# Reading a Protein Interface: Edits to a Minibinder Against a Bacterial IIB Subunit

The target is the phosphotransferase system lactose/cellobiose-specific IIB subunit from Bacteria, a small protein that helps pass phosphate to incoming sugar. The binder is a 63-residue minibinder built from three helices.

Target sequence: MKKILVACGTGMATSTMISEKIKGILEEKGIDCVINQCILSEIASNASNVDLIVTSMRVDEEYNAPVLLGTAFLTGINEEEATEKLLEILS

Starting binder sequence: PNEDEEDALIRALRRRYSRRKLRILKDDLADELDAIEKNEEADEEEKRTYRLLYKVVKKILKQ

Predicted structure:
Amino acid sequence: MKKILVACGTGMATSTMISEKIKGILEEKGIDCVINQCILSEIASNASNVDLIVTSMRVDEEYNAPVLLGTAFLTGINEEEATEKLLEILS
Amino acid sequence: PNEDEEDALIRALRRRYSRRKLRILKDDLADELDAIEKNEEADEEEKRTYRLLYKVVKKILKQ
């Protein structure tokens, strides 16, 4: 069971669209996951026990989990590269 | 150039999202873009990406 935190600036729709795409990718690969969503300012309080943090914007802070920029999962552009990184981190 | 990048994004978003989802995304992007434009420390390439994304979503919905 992989625990993923998806964080974006203000909008729930952006994070939901990113979350839906990631879930679809992981389900296709047979990887069980749980995805929670928050805003960027809440990452620290929500990230204590997650395997990966995916953000809609670049963040400079360090957390207890890897951070992956998730813009490709929203737009579909360069998604193959983003998927490779996603699977590498969760492997 | 920017036009090639814009065209690629138009095609990607049209393929990926219904008009209903694009309307929802547009409203969300308006709020996010307002926040990132006011943040002087935000990455300029990231600002450019969100500006383009918002422009393209509006363009698709206008058609």

The site joins several pieces of the target: the loop Gly9 to Gly11, the helix that follows it (Met12 to Lys21), the loop Ser56 to Arg58, and the helix Thr71 to Thr75 with Gly76 and Ile77 just beyond. It offers greasy patches, exposed backbone, and charges at Lys21, Arg58 and Glu79.

Both the structures and the effects described here are computed, not measured, so whether any of these designs really binds is unknown. Each step edits the template, meaning the best design so far.

## Step 1: Glutamate in place of Arg16

Q: Arg16 sits on binder helix 1. It lies against target Lys21, Thr75 and Gly76, hydrogen-bonds to the backbone of Phe73 and Leu74, and forms a salt bridge with target Glu79, though Lys21 is a like charge nearby. What happens when its charge is reversed?

A: The edit is expected to reduce affinity, and the template stays as it was. The model does not settle on a reliable placement, so there are no new contacts to read. A likely reason is that glutamate would repel target Glu79 where arginine attracts it.

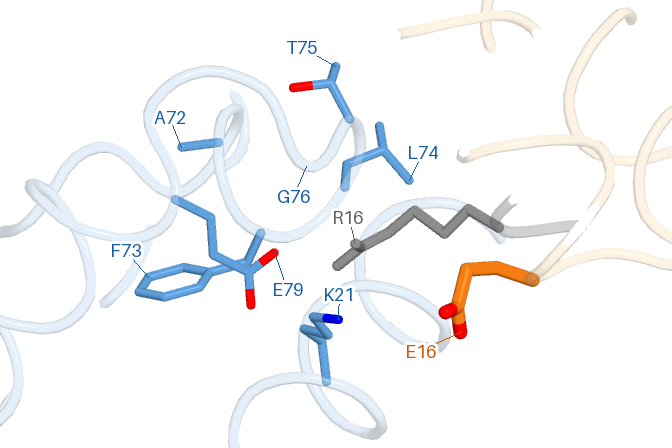
Close-up of glutamate (orange) in place of binder Arg16 (gray), with target residues including Lys21, Phe73, Leu74 and Glu79 in blue. Throughout, dashed lines are the polar contacts of just the one model drawn; the text counts only contacts that most of the models share.

## Step 2: Serine in place of Asp28

Q: Asp28, on helix 2, touches target Gly11 and Ala13 and hydrogen-bonds to the backbone of Ala13 and Thr14 and to the Thr14 side chain. Can a smaller, uncharged residue do this job?

A: Affinity is expected to stay about the same, so the template is kept. Ser28 still touches Ala13 and bonds to its backbone, while binder Glu32 picks up a hydrogen bond to Thr14. Serine is small and polar, which probably lets it keep part of the original role.

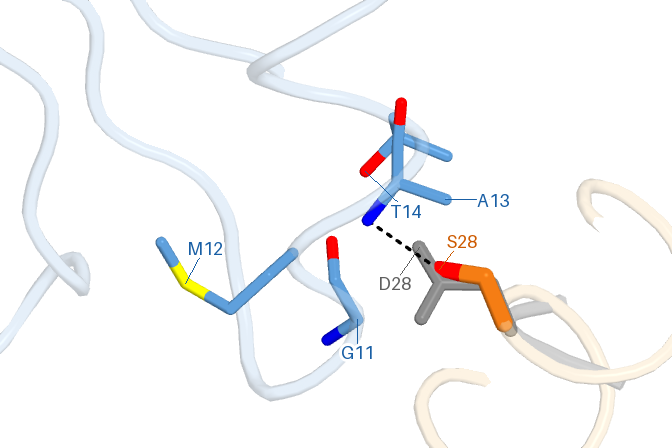
Close-up of serine in place of binder Asp28, with target Gly11, Met12, Ala13 and Thr14.

## Step 3: Glutamate in place of Leu13

Q: Leu13, on helix 1, makes only light contact with target Leu74 and Thr75. Does an acid serve better here?

A: This edit is expected to reduce affinity, and the template does not change. Glu13 rests against Thr75, Glu32 gains a bond to the backbone of Thr10, and Leu53 meets Leu74, but Leu9 loses Thr75. The contact changes alone do not explain the drop; the cost of placing a charge beside greasy Leu74 may contribute.

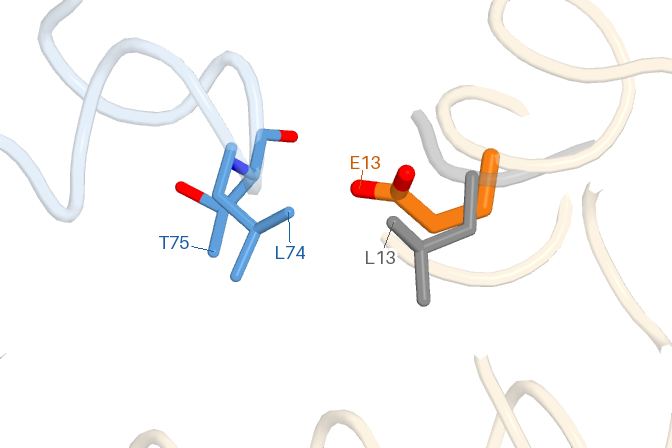
Close-up of glutamate in place of binder Leu13, with target Leu74 and Thr75.

## Step 4: Glutamine in place of Glu32

Q: Glu32, on helix 2, hydrogen-bonds to the backbone of target Gly11. Does it need its negative charge?

A: The predicted affinity hardly moves, and the template carries on unedited. Gln32 lies against Gly11 and Met57 and hydrogen-bonds to Thr14 instead. Glutamine is similar in size and still polar, which may be why the swap is tolerated.

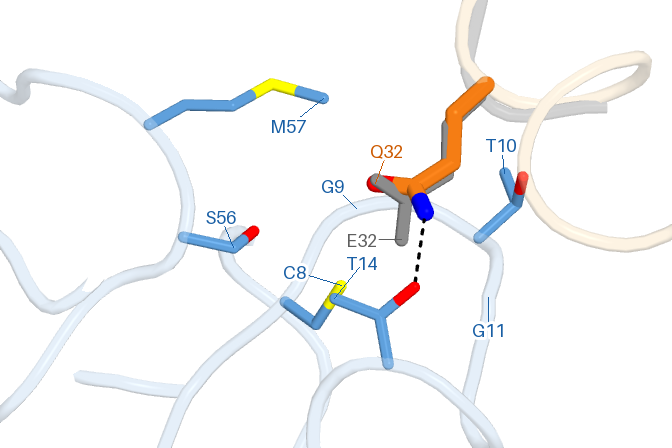
Close-up of glutamine in place of binder Glu32, with target residues including Thr10, Gly11, Thr14 and Met57.

## Step 5: Aspartate in place of Glu46

Q: Glu46, on helix 3, touches target Met57 and Arg58 and hydrogen-bonds to the backbone of Arg58. What does a shorter acid do?

A: The edit is expected to enhance affinity by a large margin, and the edited design becomes the template. Asp46 keeps every one of those contacts and adds a salt bridge with Arg58. Elsewhere, Leu13 now rests on Thr75 and Glu32 bonds to Thr10, while Leu9 loses Ile77. The new pairing of opposite charges is a plausible source of the gain.

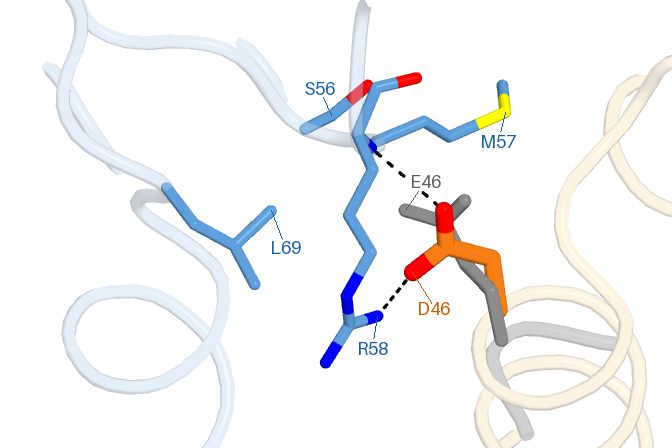
Close-up of aspartate in place of binder Glu46, with target Ser56, Met57, Arg58 and Leu69.

## Step 6: Methionine in place of Leu9, leucine in place of Tyr17, valine in place of Asp28

Q: In the template, Leu9 (helix 1) touches target Thr75. Tyr17, in the loop after helix 1, covers Met17 and hydrogen-bonds to the backbone of Leu74. Asp28 touches Gly11 and Ala13 and now bonds to the backbone of Met12, Ala13 and Thr14. What if all three are greasy?

A: Together, the edits are expected to reduce affinity greatly, so none is carried forward. Met9 reaches Thr75 and Ile77, but Leu17 finds no steady partner and Val28 keeps only Ala13. Arg16 also loses its salt bridge with Glu79. Leucine and valine side chains cannot hydrogen-bond, which probably matters, though the three edits cannot be judged separately.

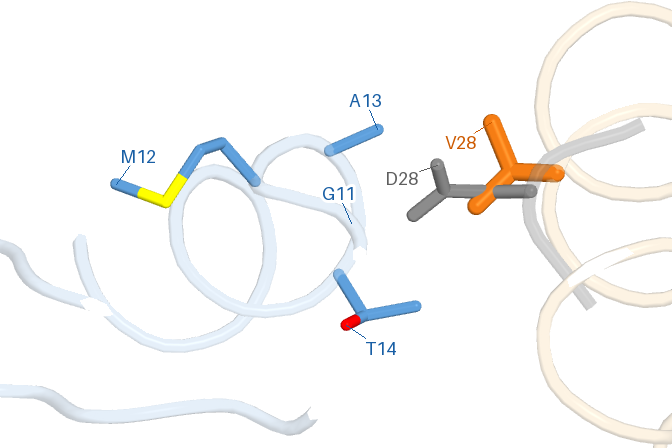
Close-up of valine in place of binder Asp28, with target Gly11, Met12, Ala13 and Thr14.

## Step 7: Alanine in place of Leu9, glutamine in place of Lys21, tyrosine in place of Asp43

Q: Leu9 touches target Thr75, binder Lys21 (helix 2) lightly meets Met17 and Glu20, and Asp43, in the loop before helix 3, lies against Arg58. How does this trio fare?

A: The combination is expected to reduce affinity, and the template is retained. Tyr43 does gain a contact and a hydrogen bond with target Asp60. Ala9, however, only grazes Ile77, Gln21 only grazes Met17, and Glu32 loses a bond to Thr10. The small alanine may leave Thr75 uncovered, but the blame cannot be assigned to one edit.

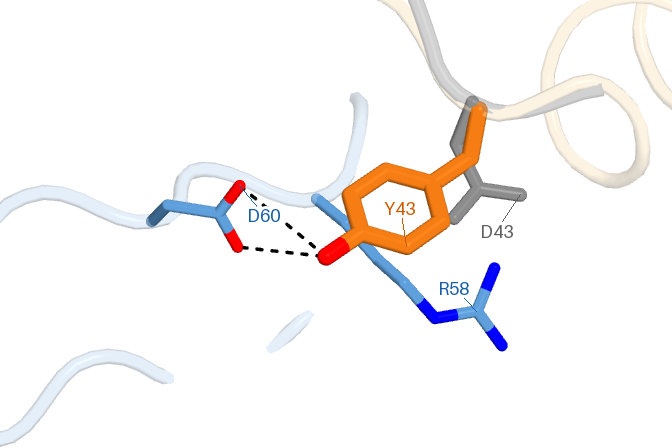
Close-up of tyrosine in place of binder Asp43, with target Arg58 and Asp60.

## Step 8: Methionine in place of Leu9, glutamine in place of Lys21, serine in place of Asp28

Q: The old residues touch what they did before: Leu9 meets target Thr75, Lys21 lightly meets Met17 and Glu20, and Asp28 holds the Gly11 to Thr14 stretch. How do these three swaps work together?

A: They are expected to leave affinity about where it was, and the template stands. Met9 keeps Thr75, Gln21 keeps a slight contact with Met17, and Ser28 keeps Ala13 and its backbone. Leu53 gains Leu74, while Ala12 loses Ile77 and Glu32 loses a bond to Thr10. Gains and losses may roughly cancel.

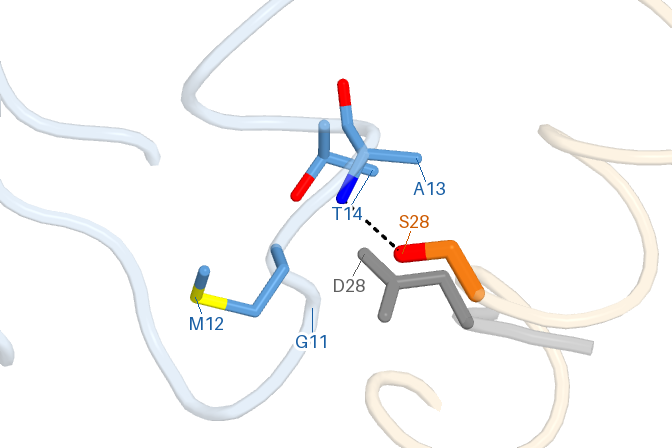
Close-up of serine in place of binder Asp28, edited alongside positions 9 and 21, with target Gly11, Met12, Ala13 and Thr14.

## Step 9: Serine in place of Asp28, alone

Q: Serine at position 28 is now tried by itself on the current template, where Asp28 touches target Gly11 and Ala13 and bonds to the backbone of Met12, Ala13 and Thr14. Does the aspartate matter more here?

A: No real change in affinity is expected, and the template remains. Ser28 again holds Ala13 and its backbone. The binder's Asp31 backbone gains a hydrogen bond to Thr10, and Glu32 trades a bond to Thr10 for one to Ser56. These neighboring bonds may make up for what serine gives away.

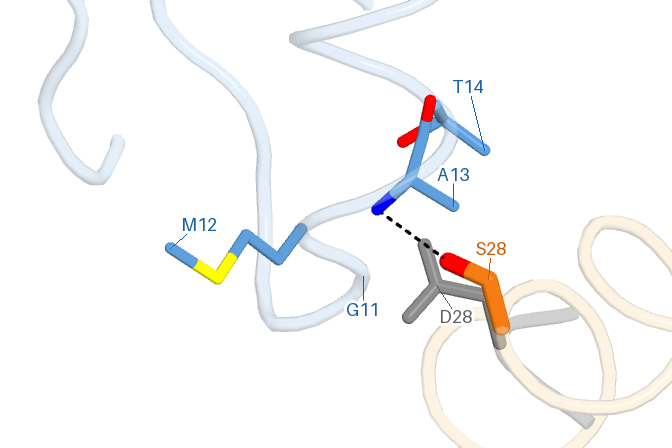
Close-up of serine as the only edit, in place of binder Asp28, with target Gly11, Met12, Ala13 and Thr14.

## Step 10: Tryptophan in place of Arg16

Q: Arg16 still bonds to the backbone of target Phe73 and Leu74, pairs with Glu79, and lies along Lys21, Thr75 and Gly76. Can a large aromatic ring replace it?

A: Affinity is expected to fall sharply, and the edit is dropped. Trp16 makes only slight contact with Lys21 and Leu74, while Ala12 loses Ile77 and Leu13 loses Thr75. Tryptophan has no positive charge to pair with Glu79, a likely part of the cost.

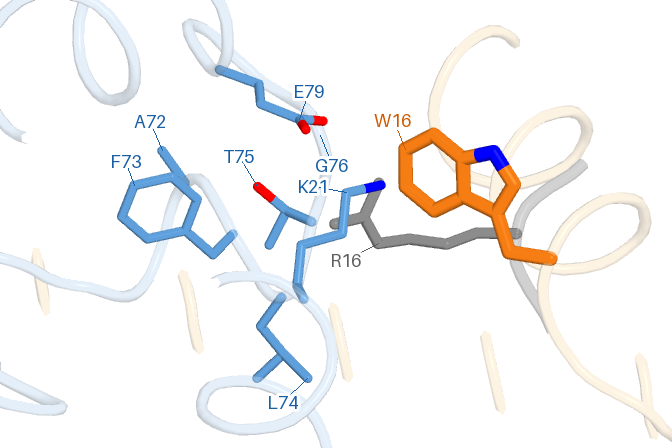
Close-up of tryptophan in place of binder Arg16, with target residues including Lys21, Leu74, Thr75 and Glu79.

## Step 11: Tyrosine in place of Arg16, arginine in place of Lys21, alanine in place of Glu32

Q: Arg16 has the contacts just described, and binder Lys21 lightly meets target Met17 and Glu20. Glu32 touches Gly9 and hydrogen-bonds to the backbone of Gly9 and Thr10 and to the Thr10 side chain. What do the three edits do together?

A: They are expected to reduce affinity greatly, leaving the template in place. The model gives no trustworthy placement, so new contacts cannot be described. Tyrosine lacks arginine's charge and alanine's side chain cannot hydrogen-bond; either could contribute, but the step does not separate them.

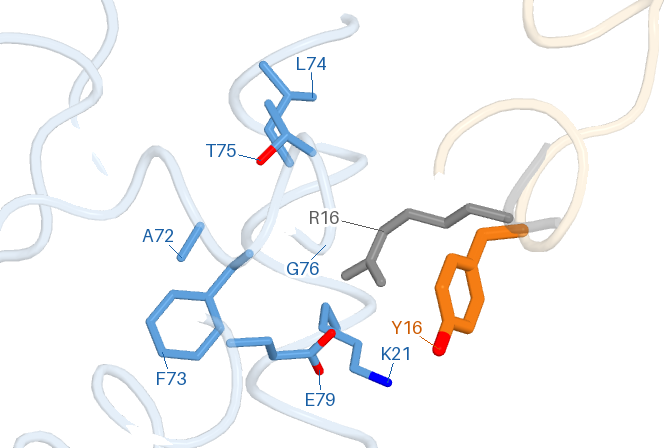
Close-up of tyrosine in place of binder Arg16, laid onto the earlier design's pose, with target residues including Lys21, Phe73, Leu74 and Glu79.

## Step 12: Methionine in place of Leu9, serine in place of Ala12, glutamine in place of Lys21

Q: Leu9 touches target Thr75, Ala12 (helix 1) touches Ile77, and binder Lys21 lightly meets Met17 and Glu20. What does serine at position 12 bring to this set?

A: The set is expected to enhance affinity, and the edited design becomes the template. Met9 keeps Thr75, Gln21 keeps its slight contact with Met17, and Leu53 gains Leu74. Ser12 gives up Ile77 but hydrogen-bonds to the backbone of Thr75. That bond, which alanine's side chain cannot make, may help, but the credit belongs to the set.

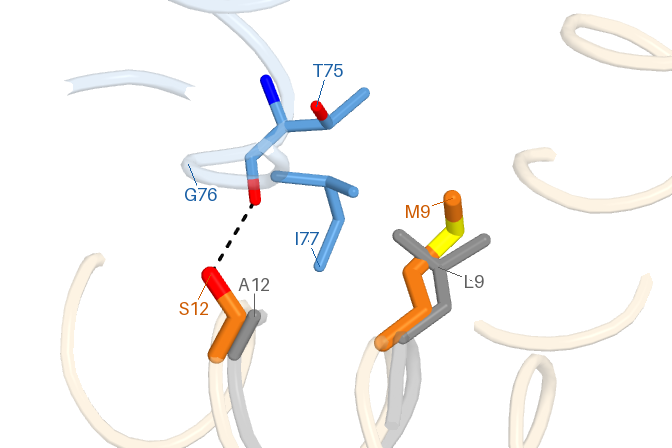
Close-up of serine in place of binder Ala12 and methionine in place of Leu9, with target Thr75, Gly76 and Ile77.

## Step 13: Phenylalanine in place of Ile10, serine in place of Asp28, aspartate in place of Glu45

Q: Ile10 (helix 1) has no lasting target contact. Asp28 touches target Gly11 and Ala13 and bonds to the backbone of Met12 and Ala13, and Glu45 (helix 3) lies against Arg58. Does this mix shift the balance?

A: Affinity is expected to be much the same, and the template is unchanged. Phe10 still finds no partner, Ser28 keeps only Ala13, and Asp45 just reaches Arg58. Glu32 also loses Gly9 and the Thr10 backbone. The contacts do not explain why these losses cost so little.

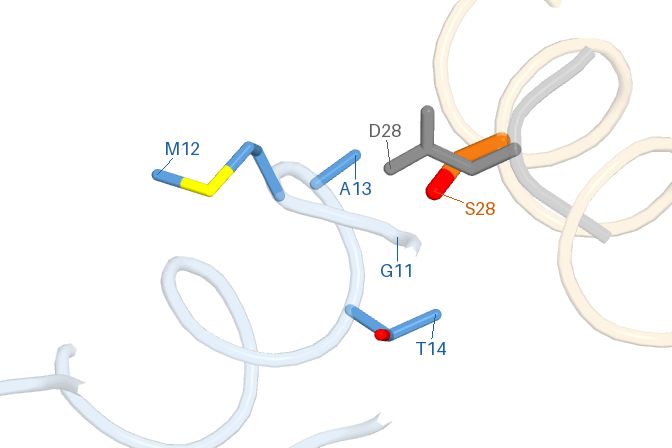
Close-up of serine in place of binder Asp28, edited alongside positions 10 and 45, with target Gly11, Met12, Ala13 and Thr14.

## Step 14: Alanine in place of Ile24, tyrosine in place of Thr49, alanine in place of Val56

Q: Ile24 (helix 2) only brushes target Ala13, while Thr49 and Val56 (both helix 3) have no steady target contact. Can tyrosine at 49 find a partner?

A: It does, yet affinity is expected to stay about level, and the template holds. Tyr49 touches Thr71 and Thr75 and hydrogen-bonds to Thr75. Ala24 still brushes Ala13, Ala56 touches nothing steadily, and Leu13 loses Thr75. That loss may offset the tyrosine's gain.

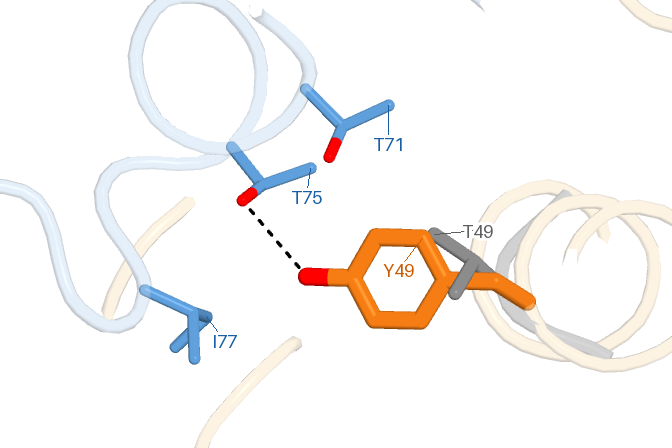
Close-up of tyrosine in place of binder Thr49, with target Thr71, Thr75 and Ile77.

## Step 15: Leucine in place of Glu5, arginine in place of Ala8, isoleucine in place of Ala35

Q: Glu5 (helix 1) and Ala35 (helix 2) have no steady target contact, and Ala8 (helix 1) only grazes target Ile77. Do these side chains find more to hold?

A: Little change in affinity is expected, so the template is kept. Leu5 now rests on Ile77 and Ile35 on Thr10, while Arg8 still only grazes Ile77. The contacts do not show why the added touches bring no gain.

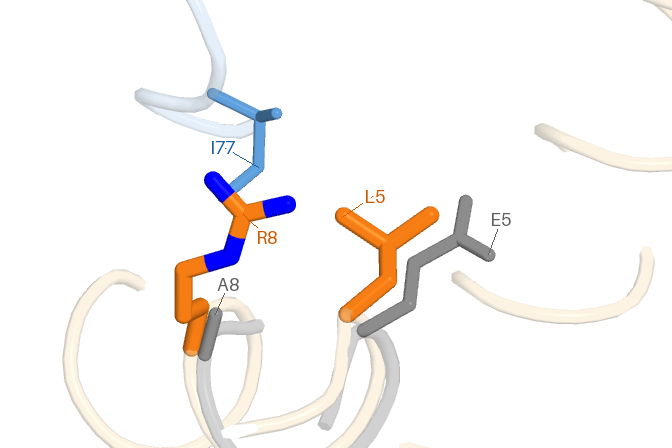
Close-up of arginine in place of binder Ala8 and leucine in place of Glu5, with target Ile77.

## Step 16: Histidine in place of Tyr17, phenylalanine in place of Asp28, asparagine in place of Asp46

Q: Tyr17 covers target Met17 and bonds to the Leu74 backbone, and Asp28 holds Gly11 to Ala13. Asp46 touches Met57 and Arg58, bonds to the Arg58 backbone and forms a salt bridge with Arg58. What if all three change?

A: The trio is expected to reduce affinity greatly, and the template is not replaced. No dependable placement emerges, so new contacts are unknown. Asparagine has no charge to pair with Arg58, one likely cost among three edits that cannot be separated.

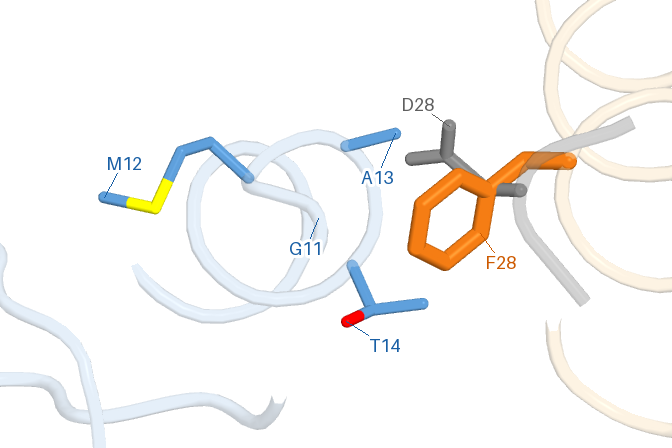
Close-up of phenylalanine in place of binder Asp28, with target Gly11, Met12, Ala13 and Thr14.

## The best design

The best design is the one from step 12. It carries methionine at 9, serine at 12, glutamine at 21 and aspartate at 46, and its predicted affinity is far better than the starting binder's.

Final binder sequence: PNEDEEDAMIRSLRRRYSRRQLRILKDDLADELDAIEKNEEADEEDKRTYRLLYKVVKKILKQ

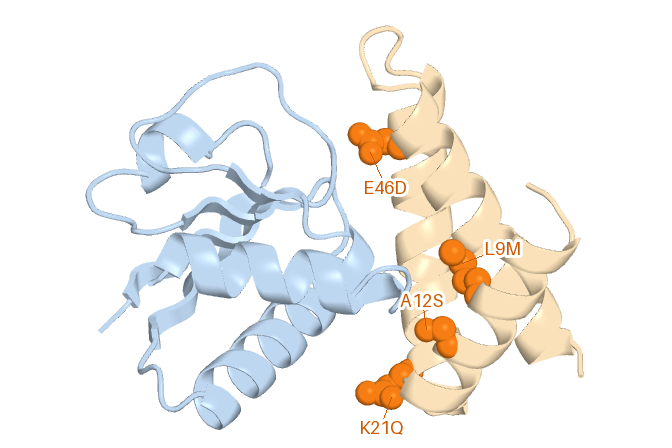
The whole final complex, with the target pale blue, the binder pale orange, and the side chains that differ from the start as orange spheres.

## What this target wants from a binder

The predictions favor a positive charge at binder position 16, facing target Glu79 and the exposed backbone at Phe73 and Leu74. Glutamate and tryptophan there each lower predicted affinity on their own, and tyrosine appears in a set that does so too.

At position 46 they favor aspartate, which pairs with target Arg58. It is the clearest single gain, and a set that removes its charge fares far worse.

Near target Gly11 to Thr14, position 28 calls for a small polar residue: aspartate or serine serves about equally well. Valine and phenylalanine appear only in sets that do badly, and both sets also change Tyr17, so keeping that tyrosine is prudent but not proven. Position 32 accepts glutamate or glutamine; alanine is doubtful.

Along target Thr75, the predictions favor leucine over glutamate at 13. Methionine at 9 and serine at 12 belong to a helpful set, though their separate shares are unknown, and glutamine at 21 is at least compatible with it. Avoid reversing the charge at 16 or placing a negative one at 13, and do not assume that extra contacts at the edges will improve the predicted affinity.